Biochemist: The target is a ubiquitin-like domain-containing protein from Chloroflexota.

Target sequence: MKDTVEVFLQGPGLAITLVKLPIDGKISDLIEQAREKGLKIGADEKPDVWLENAEEPLKSGSSLAEAGIKSRSRVHVHTCRQIHVTVNFNNQSHQHPFIPSSTVGDVKEWAAKKFNLKEVDVSEYVLQVCRTSNRPKEDTQVGYFAEPGQCTACFDLVPEQRVEG

Starting minibinder: QASSSSRRRRRRRRRRRRIIRNKLRQIARLRREMQRLMRRIRRRRRSGGGNEEEEEAIAIDEYELERAYERILRILRRIARQ

Here is the predicted structure of the unmutated complex.
Amino acid sequence: MKDTVEVFLQGPGLAITLVKLPIDGKISDLIEQAREKGLKIGADEKPDVWLENAEEPLKSGSSLAEAGIKSRSRVHVHTCRQIHVTVNFNNQSHQHPFIPSSTVGDVKEWAAKKFNLKEVDVSEYVLQVCRTSNRPKEDTQVGYFAEPGQCTACFDLVPEQRVEG
Amino acid sequence: QASSSSRRRRRRRRRRRRIIRNKLRQIARLRREMQRLMRRIRRRRRSGGGNEEEEEAIAIDEYELERAYERILRILRRIARQ
Repeated sequence: MKDTVEVFLQGPGLAITLVKLPIDGKISDLIEQAREKGLKIGADEKPDVWLENAEEPLKSGSSLAEAGIKSRSRVHVHTCRQIHVTVNFNNQSHQHPFIPSSTVGDVKEWAAKKFNLKEVDVSEYVLQVCRTSNRPKEDTQVGYFAEPGQCTACFDLVPEQRVEG
Repeated sequence: QASSSSRRRRRRRRRRRRIIRNKLRQIARLRREMQRLMRRIRRRRRSGGGNEEEEEAIAIDEYELERAYERILRILRRIARQ
């Protein structure tokens, strides 16, 4: 008998984690569990919750059931409605707004079009977080990289490394 | 000029094969990720099973394993449409 739902969530600086909620819970309960797991959102801040693959945030005040959240749903909790993502390639830069639940893969797809990469070449490139060696998995949500209050993220489009080739 | 239509057909076939090859490469990477996750799950069960934190870590790893598998299935369906 299931009296709880288990939800996987991500947010700014919070790697994917599991939260357990009553089956009759609300979006506000999910936000409180995100805070308990270490998400830094101030008490006077009102974050949005984004269901995976949704274009709009969930309606605040909804129950989990009304929002379509069920066990194993993936959500993103973020205060930014848009993350302004910059991608650098060959000394050029382009910027585009993404919703926080957009993935690194979505950004790479957009960047490939912007920089006119052919489809067959796209798999030869990865995104790397600017000024770091961090190459995140493509299903990582971009809100993870946005510093609180900044609503921005930066990536370099670089060749997937063939060190000895 | 008959050869120009033949060259167009050859270019389309080569592009399709390259796209499929790239998708198969993606699958291979996902399979390796799945293997790493399975090894990690086995280690966690051997060394520490029974406390709540370790069970949550296993649940997250099992979720990531399922997502990798689902990604492979989506890629295979796209190959089948080629």

Structural biologist: Every structure and every gain, loss or tie discussed here is computed, not measured.

Biochemist: The first trial is Y63F+R78H, in the binder's second helix. Tyr63 packs on target Phe8 and Ile16, while Arg78 has no steady contact. Is this an upgrade for binding?

Structural biologist: Yes, a predicted upgrade, so it becomes the parent sequence. Phe63 keeps those partners and adds target Arg72 and Arg74; His78 has none. Losing the hydroxyl may suit this partly greasy patch, though the substitutions aren't tested separately.

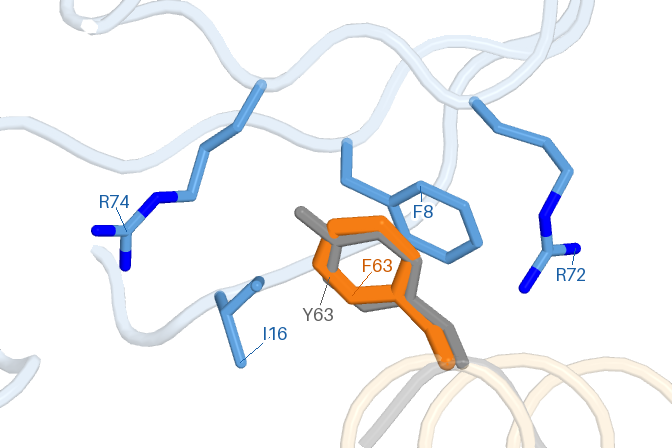
Y63F beside target Phe8, Ile16, Arg72 and Arg74, with the old side chain gray, the new one orange and target residues blue. Only one of the repeated predictions is pictured each time, with dashes for its possible hydrogen bonds; the text follows the consensus of the predictions, so the two can differ.

Biochemist: In E33N+R67Y, first-helix Glu33 gives up a salt bridge to target Lys137, and second-helix Arg67 its bridges to target Glu52 and Asp139. Keep or toss?

Structural biologist: Toss; predicted binding worsens sharply, and no reliable complex emerges. The missing charge pairs may explain it.

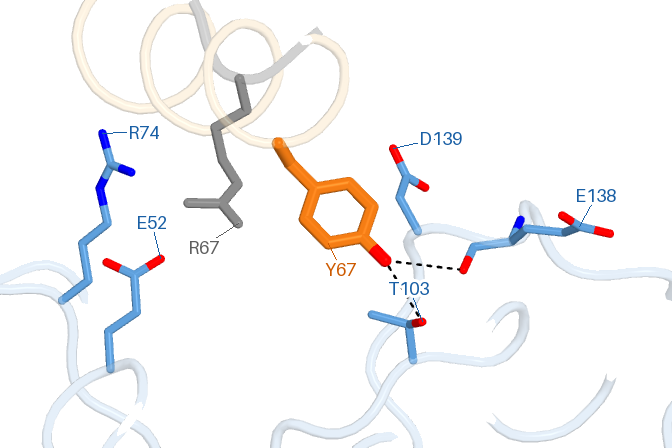
R67Y with target Glu52, Arg74, Thr103, Glu138 and Asp139.

Biochemist: Binder Arg18 rests on target Val120, and Arg71 grazes target Glu138 and Asp139. Does R18H+R71E hold on as well?

Structural biologist: Yes, about as well in the prediction, so the parent stays. His18 still covers Val120, and Glu71 loses only marginal contacts.

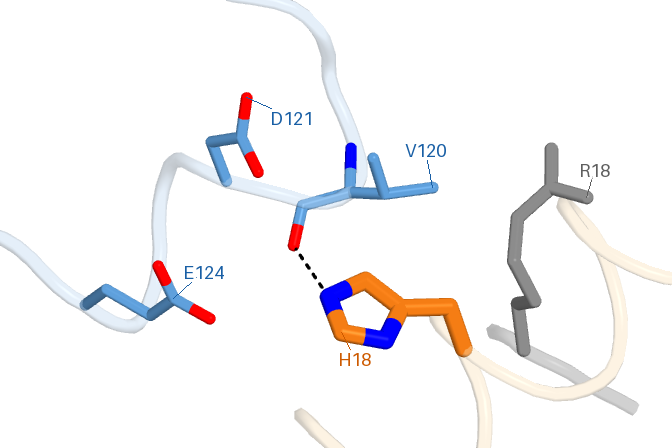
R18H with target Val120, Asp121 and Glu124.

Biochemist: R18I+R29G+E33D+F63K changes the binder's contacts with target Val120, Glu160, Lys137 and the Phe8 patch, respectively. An upgrade?

Structural biologist: No, a large predicted downgrade, with no trustworthy pose. Lysine may sit badly between hydrophobic residues and arginines, and glycine can weaken a helix, but blame can't be assigned.

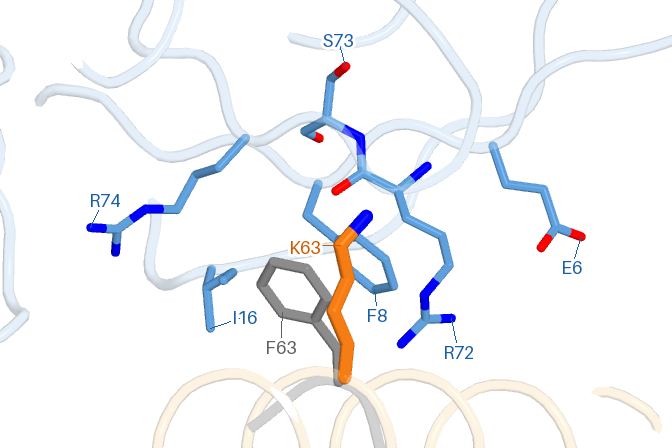
F63K laid onto the earlier pose, with target Glu6, Phe8, Ile16, Arg72, Ser73 and Arg74.

Biochemist: R15D+R31Q replaces first-helix arginines that lack steady target contacts. Keep or toss?

Structural biologist: Keep; predicted binding improves, giving a new parent. Asp15 only brushes target Val120, and Gln31 stays uninvolved. Elsewhere, binder Arg18 gains a bridge to target Glu124, Arg71 gains one to Glu138, and Asn22 packs on Ser123. Trimming this helix's positive charge may help it settle.

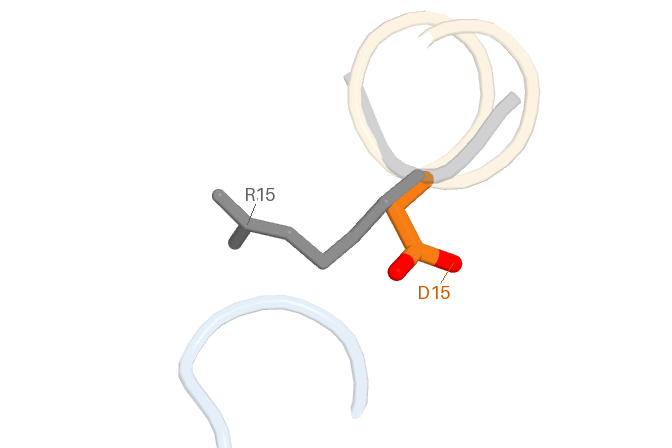
R15D, with the old binder laid onto the new pose and no target residue close enough to draw.

Biochemist: Binder Asn22 hydrogen-bonds to target Ser123 and Glu124, while Glu56 packs on target Leu18 and bridges to Lys37. Does N22Q+E56M hold on as well?

Structural biologist: No, it's predicted to hold less well and is dropped. Gln22 keeps those hydrogen bonds and reaches Val120's backbone. Met56 retains Leu18 but loses the bridge, and binder Ile60 slips off target Phe8; those losses may outweigh the gain.

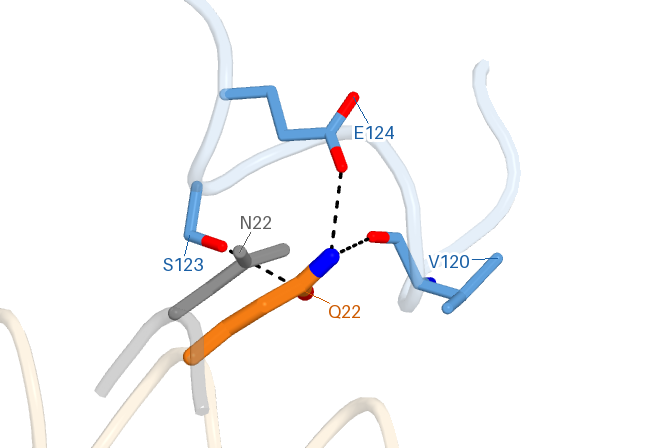
N22Q with target Val120, Ser123 and Glu124.

Biochemist: Next is I19N+E33A+I60L+R71Q. Binder Ile19 packs on target Glu119 and Val120, and Ile60 on Phe8 and Thr17; Glu33 and Arg71 pair with target Lys137 and Glu138. An upgrade?

Structural biologist: No, a predicted downgrade. Leu60 preserves its packing, but Asn19 keeps only Val120, and both bridges go. A less hydrophobic position 19 plausibly contributes.

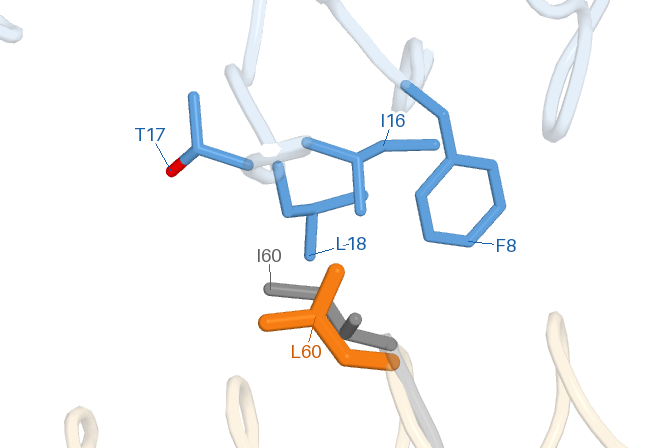
I60L with target Phe8, Ile16, Thr17 and Leu18.

Biochemist: I60A+F63L alters binder residues that together cover target Phe8, Ile16, Thr17 and Arg74. Keep or toss?

Structural biologist: Toss; computed binding falls steeply, and the binder's placement becomes uncertain. Smaller side chains probably leave this strand surface poorly covered.

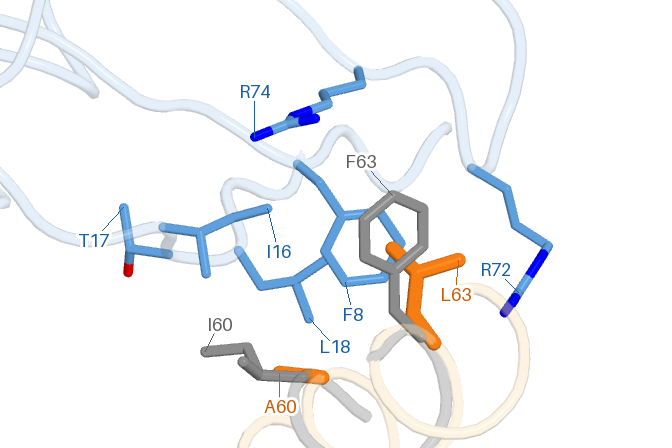
F63L and I60A laid onto the earlier pose, with target Phe8, Ile16, Thr17, Leu18, Arg72 and Arg74.

Biochemist: Binder Arg29 bridges to target Glu160, and the binder's Glu52 just reaches target Lys20. Does R29N+E52Y hold on as well?

Structural biologist: Yes, the prediction is about level, leaving the parent unchanged. Asn29 skims Glu160 and Tyr52 has no steady partner, but binder Arg25 takes over the bridge, which may compensate.

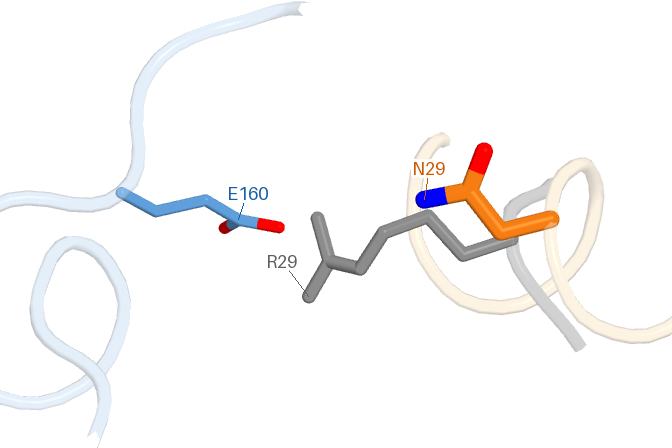
R29N with target Glu160.

Biochemist: In I19L+E56D, binder Ile19 starts on target Glu119 and Val120, and Glu56 on Leu18 and Lys37. An upgrade?

Structural biologist: Yes, a predicted upgrade, and the new parent. Leu19 keeps the same partners, while Asp56 retains Leu18 and switches its bridge to target Lys20. The shorter acid may fit better, or leucine may favor the helix.

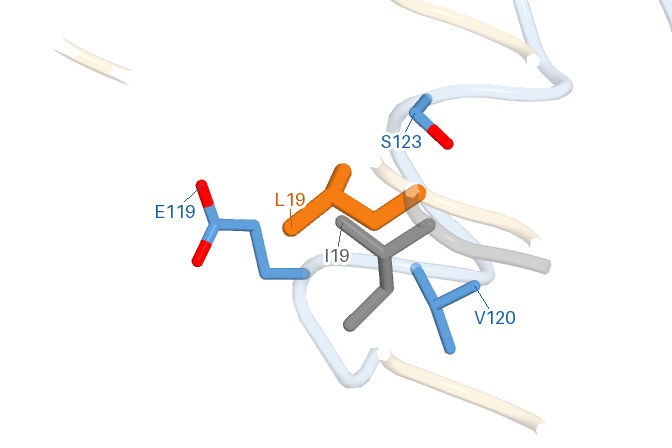
I19L with target Glu119, Val120 and Ser123.

Biochemist: Binder Arg43 has no steady partner, and Ala59 lightly touches target Phe8 and Leu18. R43A+A59K: keep or toss?

Structural biologist: Either; predicted binding hardly moves, so the parent stands. Lys59 packs on Leu18 and bridges to target Glu6, but sits near target Lys20, and binder Glu64 loses its bridge to Lys137. These effects may cancel.

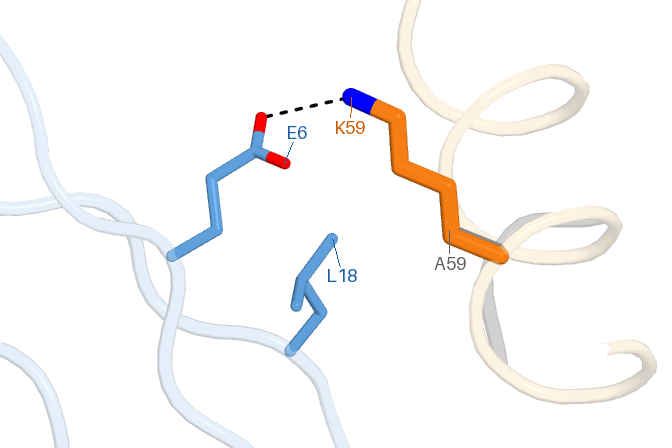
A59K with target Glu6 and Leu18.

Biochemist: Now E33F+E64L+L65I+R71Q. Binder Glu33 and Glu64 pair with target Lys137, Arg71 pairs with Glu138, and Leu65 has no steady contact. Does it hold on as well?

Structural biologist: Yes, and even better by prediction, so all these carry forward. Phe33 packs on Lys137 and Leu64 on target Ile16; Gln71 grazes Asp139, and Ile65 stays free. Binder Arg25 also gains a bridge to Glu160. Added hydrophobic packing may repay the lost bridges.

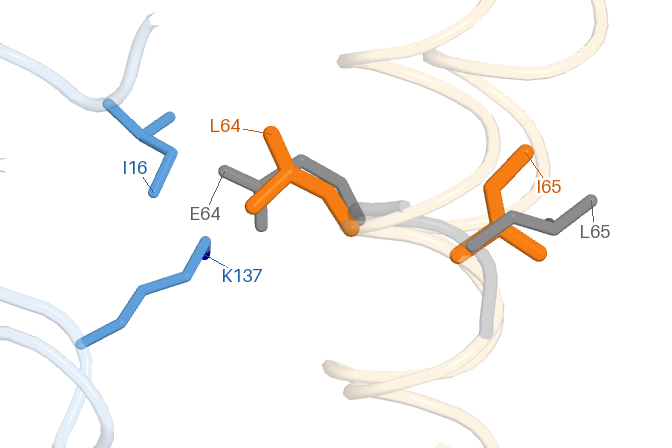
E64L and L65I with target Ile16 and Lys137.

Biochemist: Binder Asp15 now bridges to target Lys118 and packs on Val120, while Leu19 lies on Glu119 and Val120. Is D15P+L19H an upgrade?

Structural biologist: No, a predicted downgrade. Both still touch Val120, and His19 hydrogen-bonds to its backbone and Ser123. But the Lys118 bridge and Glu119 packing vanish, and proline may distort the helix.

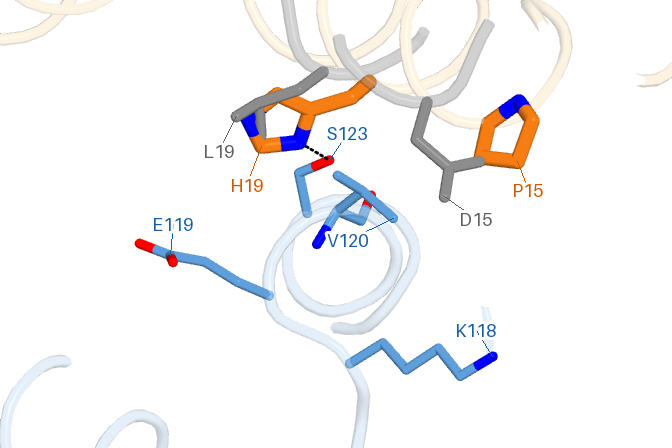
L19H and D15P with target Lys118, Glu119, Val120 and Ser123.

Biochemist: Binder Arg7 lacks a steady contact, and Phe33 leans on target Lys137. R7N+F33D: keep or toss?

Structural biologist: Either; predicted binding is much the same, and the parent remains. Asn7 stays free, while Asp33 bridges to Lys137. That lysine apparently accepts either a ring against its chain or an acid at its tip.

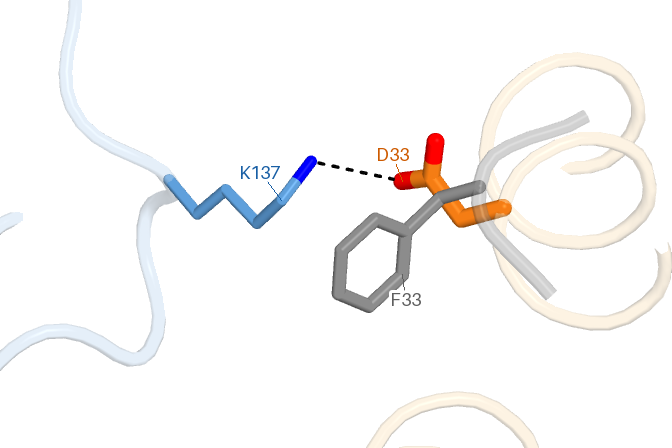
F33D with target Lys137.

Biochemist: Binder Asn22 hydrogen-bonds to target Ser123, Glu52 and Glu66 pair with target Lys20 and Arg72, and Phe63 covers the Phe8 patch. Does N22V+E52I+F63S+E66M hold on as well?

Structural biologist: No, it's predicted to hold far less well, with no dependable binding arrangement. Losing the ring is a likely cause, as in other trials removing Phe63, though polar contacts disappear too.

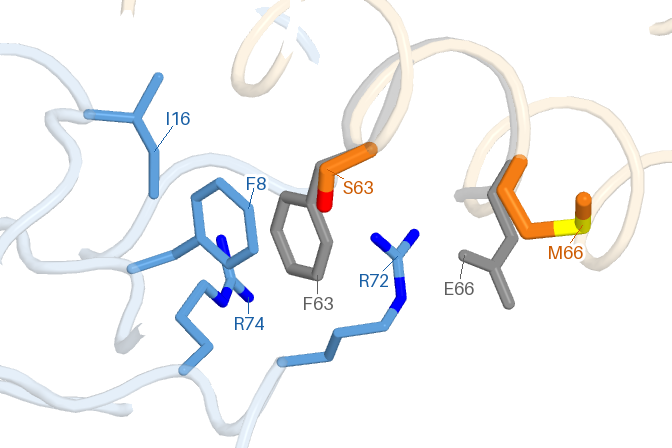
F63S and E66M laid onto the earlier pose, with target Phe8, Ile16, Arg72 and Arg74.

Biochemist: Which design comes out best?

Structural biologist: The parent formed by E33F+E64L+L65I+R71Q, which also carries Y63F+R78H, R15D+R31Q and I19L+E56D. It's predicted to bind far better than the start, with a confidently modelled interface.

Final sequence: QASSSSRRRRRRRRDRRRLIRNKLRQIARLQRFMQRLMRRIRRRRRSGGGNEEEEDAIAIDEFLIERAYEQILRILRHIARQ

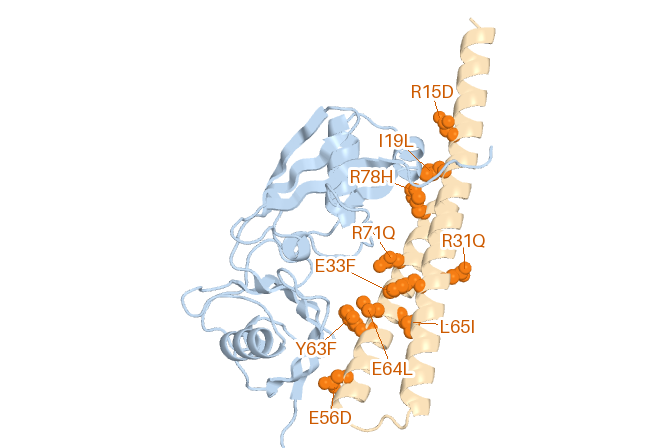
The final complex, target pale blue and binder pale orange, with side chains that differ from the start as orange spheres.

Biochemist: What does this target want from a binder?

Structural biologist: The predictions favor hydrophobic cover from the second helix: binder Phe63, Ile60 and Leu64 over target Phe8, Ile16, Thr17 and Leu18. Around it, binder acids at 52, 56 and 66 meet target Lys20 and Arg72, while Arg67 meets target Glu52 and Asp139.

On the first helix, they favor an aliphatic residue at 19 against target Glu119 and Val120, Asp15 beside Lys118, Asn22 at Ser123, and arginine at 25 or 29 for Glu160. Position 33 tolerates a ring or an acid.

Variants that lose the ring at 63 or Arg67, or make 19 polar, all fare worse in the predictions. Those changes look best avoided, although each comes bundled with other substitutions.